Reading the interface of a minibinder for a mycobacterial hexapeptide protein

The surface this binder covers has two parts: an exposed strand edge, with backbone groups free to pair with another strand, and a neighbouring hydrophobic patch bordered by loops carrying positive charges. It belongs to a bacterial transferase hexapeptide family protein from Mycobacterium. The binder has 80 residues.

Target sequence: MHYKARVGANCRIHHGVTIGEGRPGQFPTIGDDVFISPMAMVLGADVGNRVAIRPGAVVTKSVPDDVDVAGSPARIVNDRHPGTALTED

Starting binder: NPAMDPESYVYLETYTSRPLSPKEEKRFAKEMRRAMIRQLEEMLKNAEEEGDEDVAEIFELLIERLRKGEVKILVKYHPD

Folding the sequences together gives this model.
Amino acid sequence: MHYKARVGANCRIHHGVTIGEGRPGQFPTIGDDVFISPMAMVLGADVGNRVAIRPGAVVTKSVPDDVDVAGSPARIVNDRHPGTALTED
Amino acid sequence: NPAMDPESYVYLETYTSRPLSPKEEKRFAKEMRRAMIRQLEEMLKNAEEEGDEDVAEIFELLIERLRKGEVKILVKYHPD
């Protein structure tokens, strides 16, 4: 098989989730302890560890560790990193 | 032409809530292809309204290739 998507340990991947290439040859990676809610899409993006992807979110750009993302395009809606203000915008 | 150039062929994995037989997988992939087109068309409209050109281009590419049969849809089940 030519396609390479990587999914780390302890991930929850729910119904209707799509994980795939964005542009041709742009393969996604999913880190450890990631929660992917129903109908979300991850397209050619690198998702860090301990990320929660909320229902229907469309991820096309890299997502750092320890955040929740939502929407299309996905944006950080909760940053769980201690001592840091919310990093969106 | 996906047979001649791997870079012209897009791969999508779609996930189910339970393991499926090969026959069920084929039917599910066909239905998901239709659903993906509808979902992507709506998201393309949203991306265009927001002026997000890069995201809109990705959605346009996927829609076009889904309609042409140039997307490989892989049906997967990921146990908890």

All structures and outcomes here come from comparing computed models, and none is measured.

At the start, the binder's first strand runs along the target's edge, with Y11, E13 and Y15 making backbone hydrogen bonds to the stretch from target G16 to E21. The binder's helices cover target M41, L43 and V58, while binder D54 and E57 form salt bridges with target R23. Each step edits the running best and is compared with it, and only an improvement is carried forward.

1. Is Y11R predicted to strengthen or weaken binding? Result: Neither; predicted binding stays about the same. Arginine gives up the tyrosine's contact with target Y3 but keeps the hydrogen bonds to target E21, and binder M36 now meets target T18. The bonds to E21 use the binder's backbone, which may explain why such a different side chain is tolerated.

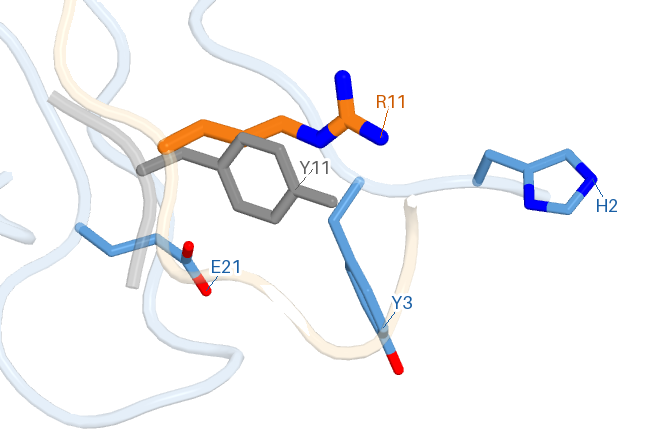
Y11R near target H2, Y3 and E21, with the old side chain gray, the new one orange and target residues blue. In every panel, a dashed line is a polar contact in that particular model; only those that persist from model to model count as bonds in the text.

2. How does Y11W alter the way the binder recognises the target? Result: Predicted recognition is essentially unchanged. Tryptophan preserves the contacts with target Y3 and E21 and also reaches target H2, while binder S17 settles against target H15. The larger ring fits, but the added contacts bring no clear advantage, so Y11 stays.

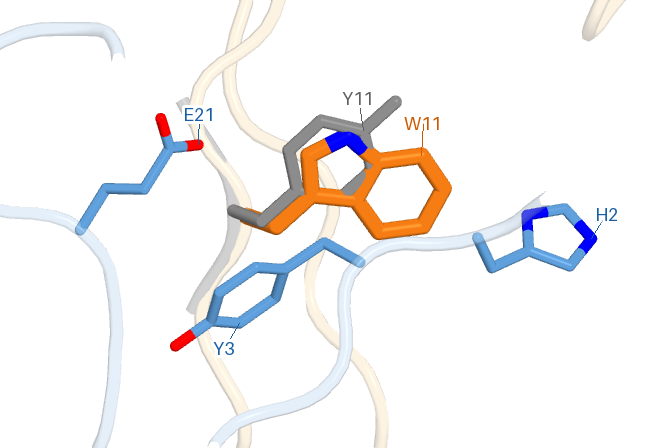
Y11W beside target H2, Y3 and E21.

3. If we introduce V55D, should we expect the binder to improve? Result: Yes, improvement is expected. In the second helix, valine only grazes target T60 and P73. Aspartate rests against T60, hydrogen bonds to it and forms a salt bridge with target K61, so a negative charge appears to suit this polar rim. Binder Q39 and F59 also gain contacts, with target M41 and T60 respectively. V55D joins the running best.

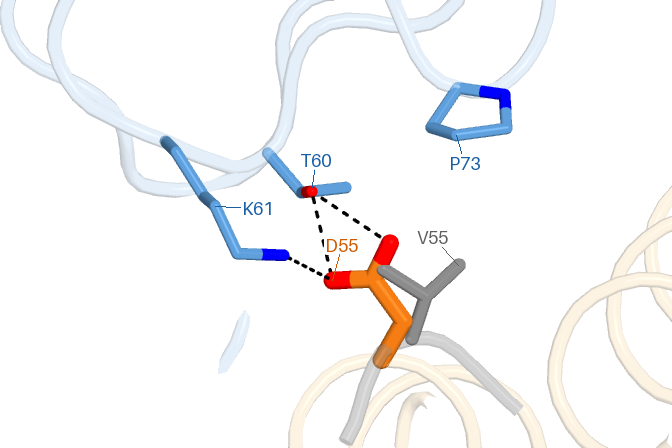
V55D with target T60, K61 and P73.

4. What does E13D do to binding? Result: It weakens predicted binding. In the first strand, glutamate lies against target Y3 and pairs its backbone with target I19. Aspartate instead meets target H15 in a shifted pose, and binder Y11 loses its hydrogen bonds to target E21. Aspartate holds its charge close to the backbone and generally suits strands poorly, which may unsettle the pairing.

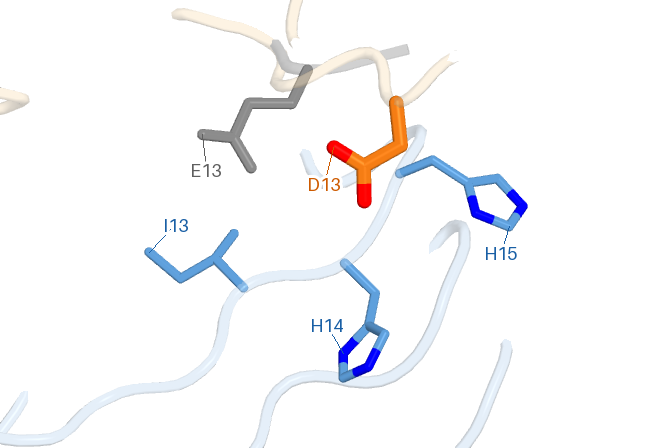
E13D near target I13, H14 and H15, with the old binder laid onto the new pose.

5. Is E13A predicted to strengthen or weaken binding? Result: It is predicted to strengthen it. Alanine keeps both the contact with target Y3 and the backbone pairing with target I19, and binder K76 now reaches Y3 too. The acid seems unnecessary here, and a small, neutral side chain may let its neighbours fit more easily. E13A is carried forward.

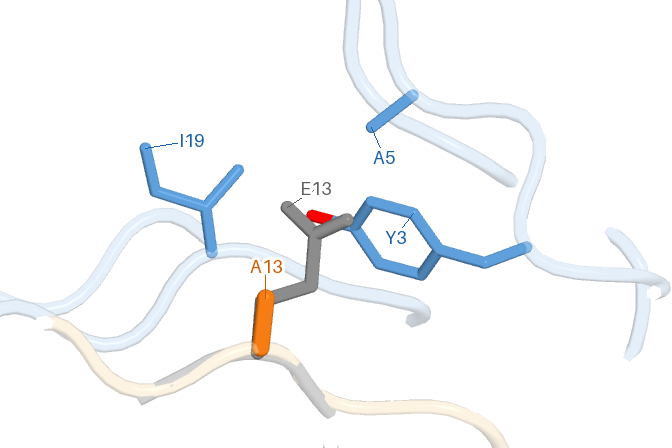
E13A among target Y3, A5 and I19.

6. How does Y15V alter recognition of the target? Result: Predicted recognition becomes far worse. This first-strand tyrosine covers target I13, V17 and I19 while its backbone pairs with target G16 and V17. Valine retains only the I13 contact, and further along the strand binder Y11 loses its bonds to target E21. The tyrosine seems to anchor pairing well beyond its own position.

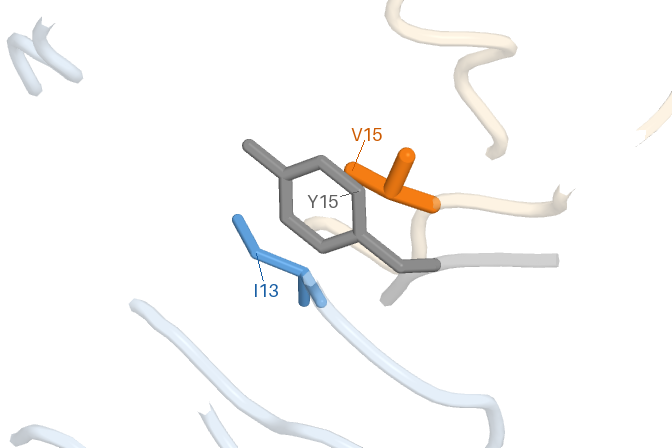
Y15V beside target I13, with the old binder superimposed on the new pose.

7. Should we expect L62Y to improve the binder? Result: No, a decline is expected. Leucine in the second helix rests on target L43. Tyrosine keeps that contact and adds a hydrogen bond to the backbone of target E21. Other helix contacts rearrange: some form, but binder M43, E50 and D55 lose packing against target M41, P73 and T60 respectively. The bulkier ring may seat the helices less well.

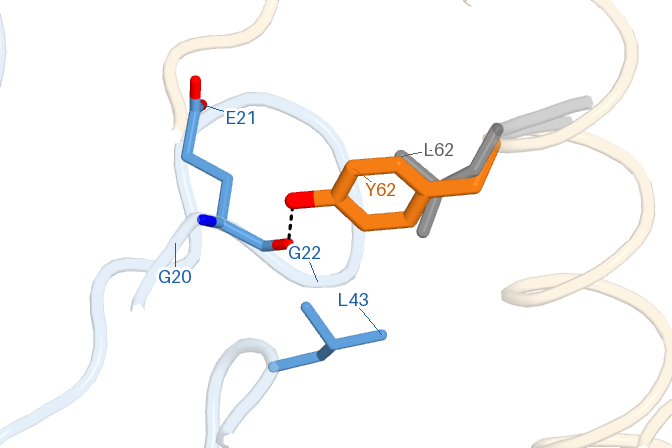
L62Y with target G20, E21, G22 and L43.

8. What does Y11V do to binding? Result: It weakens binding in the model. In the running best, Y11 touches target H2, Y3 and F27. Valine keeps Y3 and the bonds to target E21, and picks up target M1, but loses H2 and F27. Since arginine and tryptophan are tolerated on the starting design, reach may matter more here than an aromatic ring.

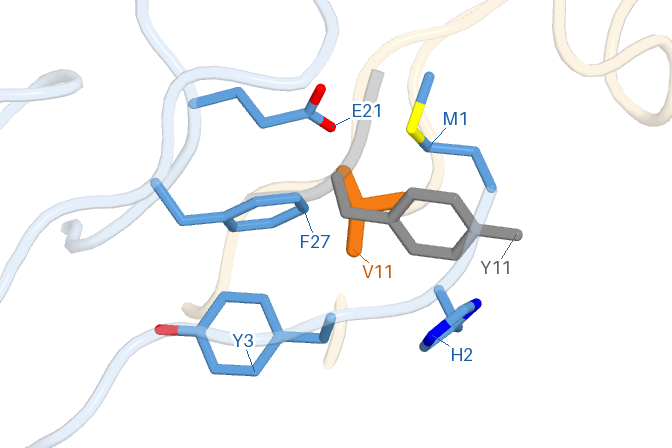
Y11V amid target M1, H2, Y3, E21 and F27.

9. Is E7Q predicted to strengthen or weaken binding? Result: Neither; the prediction is about the same. Glutamate, in the loop before the first strand, leans on target H2, whereas glutamine has no lasting contact with the target. Both the charge and the contact appear dispensable.

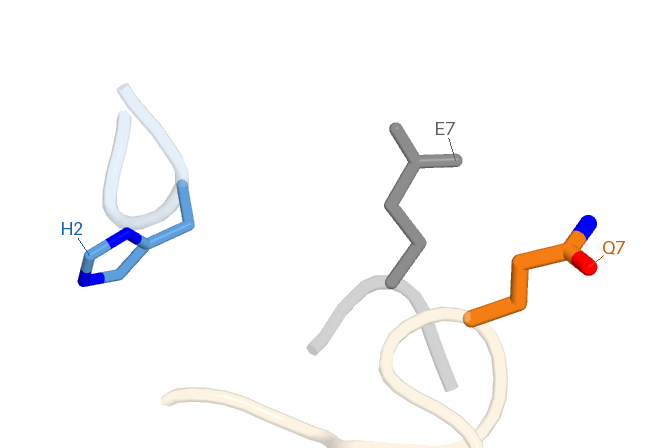
E7Q near target H2.

10. How does P6L alter the way the binder recognises the target? Result: Modelled recognition worsens sharply. This loop proline only brushes target H2. Leucine pairs its backbone with target K4 and A5 and contacts target A5, V7 and I19. The binder moves, and its V10 and Y11 lose interactions with target E21. Replacing proline frees a backbone amide, which may encourage a competing, poorer arrangement.

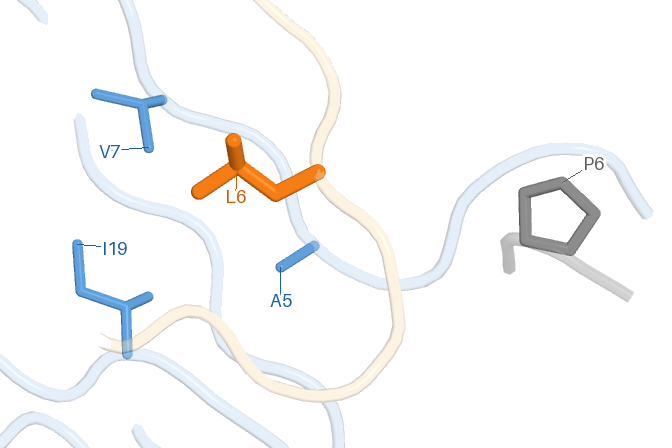
P6L with target A5, V7 and I19, the old binder overlaid on the new pose.

11. If we introduce A13W, should we expect the binder to improve? Result: No, expect a large decline. Alanine touches target Y3 and pairs with target I19. Tryptophan lies against target I13 and I19 and pairs with target V17 instead. In the altered pose, binder Y15 loses its backbone bonds to target G16 and V17, suggesting that the big ring competes for the tyrosine's site.

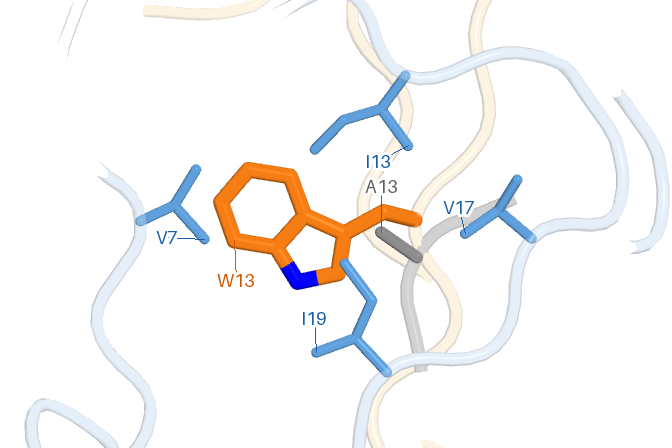
A13W with target V7, I13, V17 and I19, the old binder laid onto the new pose.

12. What does L12F do to binding? Result: Nothing notable; predicted binding holds steady. Both side chains extend from the first strand over target T18 and G20. Phenylalanine also reaches target L43, but binder F59 loses touch with target V58. The gain and loss may offset each other, and L12 stays.

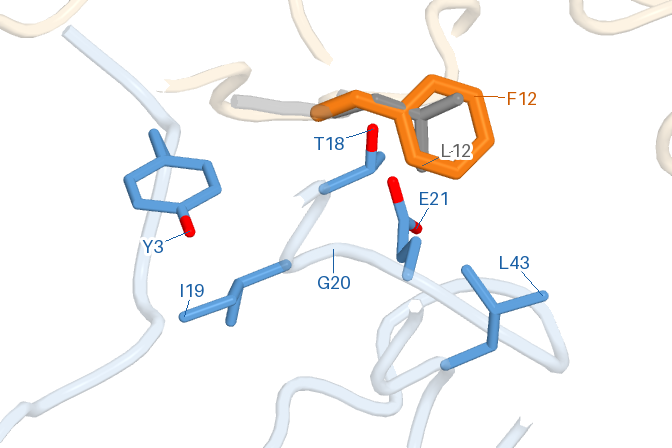
L12F with target Y3, T18, I19, G20, E21 and L43.

13. Is Y15N predicted to strengthen or weaken binding? Result: It is predicted to weaken it greatly. Asparagine loses the tyrosine's packing and backbone pairing and merely skims target H15. The binder is displaced, with its Y11 no longer paired to target E21. A short polar side chain seems a poor match for the hydrophobic surface of target I13, V17 and I19.

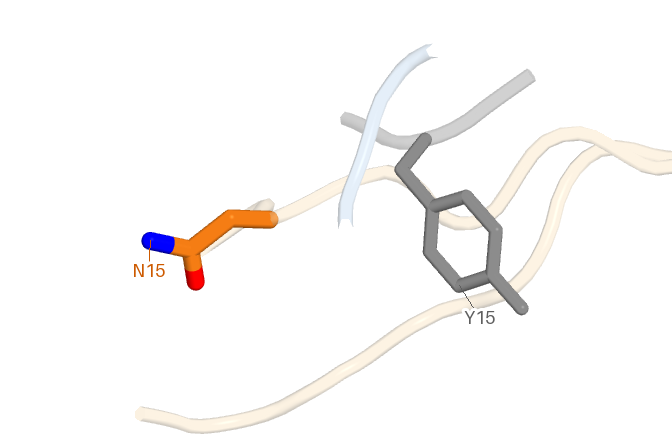
Y15N with the old binder overlaid on the new pose and no target residue close enough to draw.

14. How does L74Y alter recognition of the target? Result: Predicted recognition worsens. From the binder's second strand, leucine contacts target Y3, whereas tyrosine meets target M1 instead. Contact with the very end of the target chain, which is likely to be mobile, may be a poor substitute for packing against the Y3 ring.

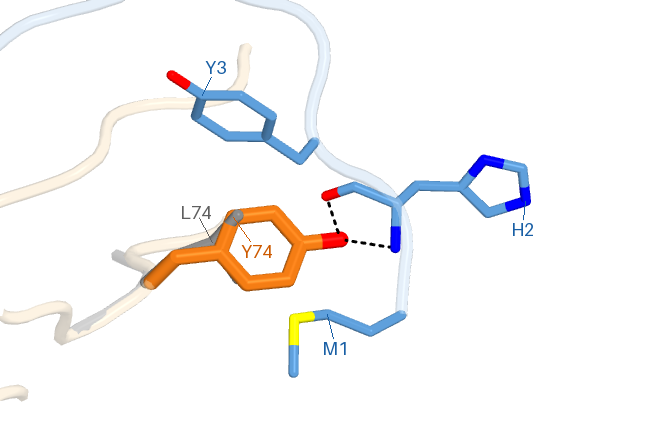
L74Y beside target M1, H2 and Y3.

15. Should we expect D80N to improve the binder? Result: Yes, improvement is expected. As aspartate, the binder's last residue hardly engages target R12, despite their opposite charges. Asparagine lies against R12 and hydrogen bonds to the backbone of target I13. An amide can donate a hydrogen bond as well as accept one, which may explain the better fit. D80N enters the running best.

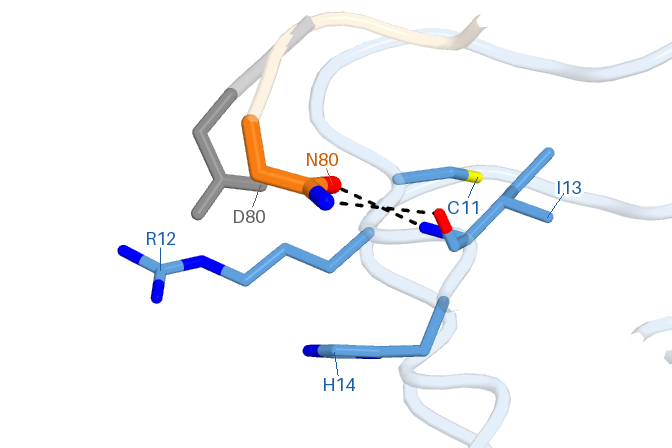
D80N with target C11, R12, I13 and H14.

16. What does S17D do to binding? Result: Predicted binding holds about steady. In the loop after the first strand, serine makes only glancing contact with target H15, and aspartate sits against it more fully. No hydrogen bond or salt bridge appears, which may be why the closer approach adds little.

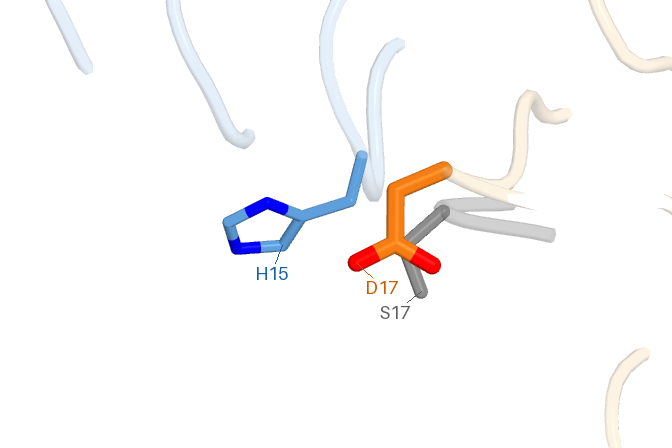
S17D next to target H15.

17. Is Y15F predicted to strengthen or weaken binding? Result: It is predicted to weaken it greatly. Phenylalanine keeps the packing against target I13, V17 and I19 and the local backbone pairing. Further away, binder P6 loses target H2, and binder Y11 loses target Y3 and F27. With valine and asparagine also faring badly, both ring and hydroxyl seem important, though the contacts do not explain the hydroxyl's role.

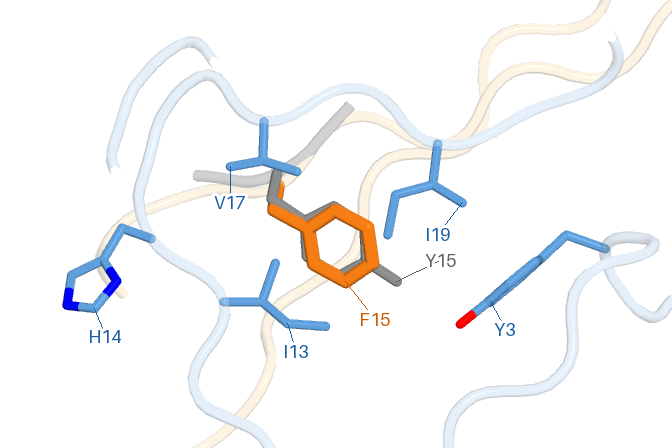
Y15F among target Y3, I13, H14, V17 and I19.

18. How does M43A alter the way the binder recognises the target? Result: Predicted recognition improves. Methionine in the first helix contacts target M41 and V58, while alanine touches target S72. Binder T14 gains a hydrogen bond to the backbone of target V17, and binder S17 and F28 meet target H15, although binder D55 loses packing against target T60. Removing bulk may let the binder settle more closely. M43A is kept.

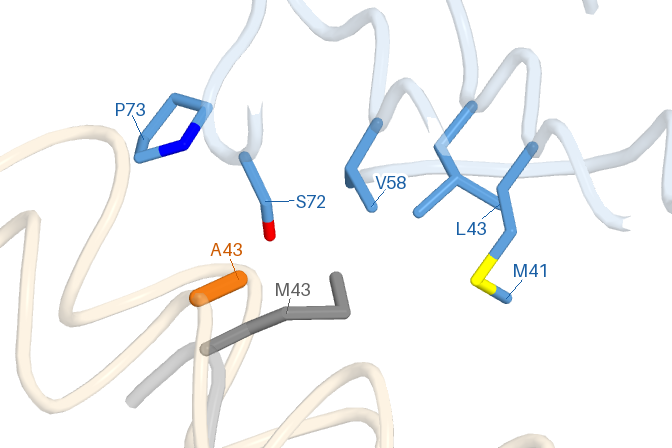
M43A with target M41, L43, V58, S72 and P73.

19. If we introduce D52N, should we expect the binder to improve? Result: No, expect no meaningful change. Aspartate in the loop between the helices forms a salt bridge with target K61, whereas asparagine only brushes target K61 and P73. Binder D55 regains its packing against target T60 and also pairs with K61, perhaps making the D52 charge redundant.

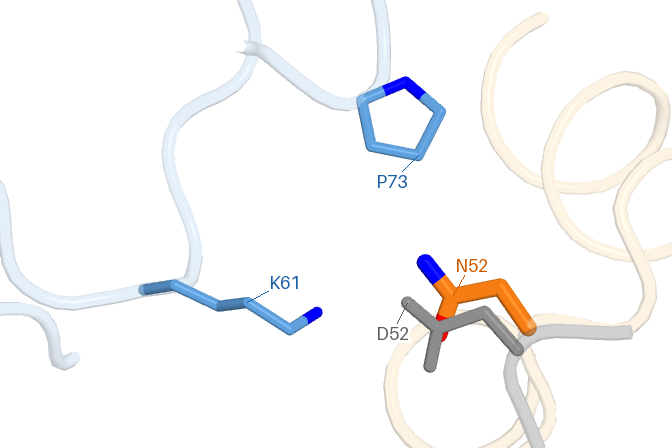
D52N near target K61 and P73.

The best design overall is E13A+M43A+V55D+D80N. It is predicted to bind far better than the start, and its interface is modelled with confidence.

Final binder: NPAMDPESYVYLATYTSRPLSPKEEKRFAKEMRRAMIRQLEEALKNAEEEGDEDDAEIFELLIERLRKGEVKILVKYHPN

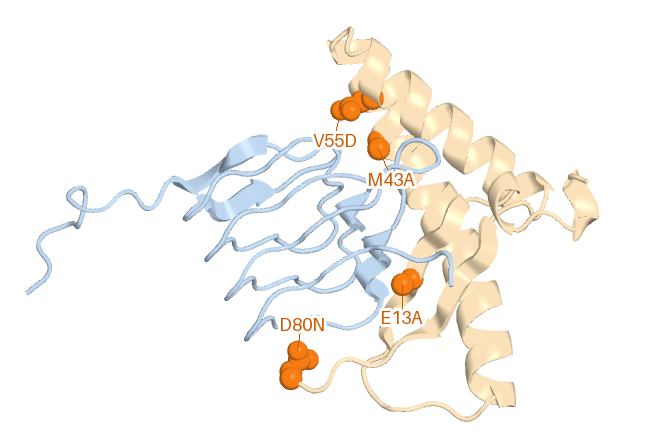
The final complex, with the target pale blue, the binder pale orange and side chains that differ from the start as orange spheres.

Above all, the predictions favor a binder strand that stays paired with the target's edge from G16 to E21. On the binder, that means tyrosine at 15, small and neutral alanine at 13, a long or large side chain at 11, and leucine or phenylalanine at 12. They also favor keeping P6 ahead of the strand and L74 against target Y3.

Across the hydrophobic patch, the models prefer alanine to methionine at binder position 43 and leucine to tyrosine at 62. At the margins they favor well-placed polar groups: aspartate at 55 for target T60 and K61, and asparagine at 80 for the backbone of target I13. They disfavor aspartate or tryptophan at 13, valine at 11, every replacement tried at 15, and new contacts that come at the cost of the strand pairing.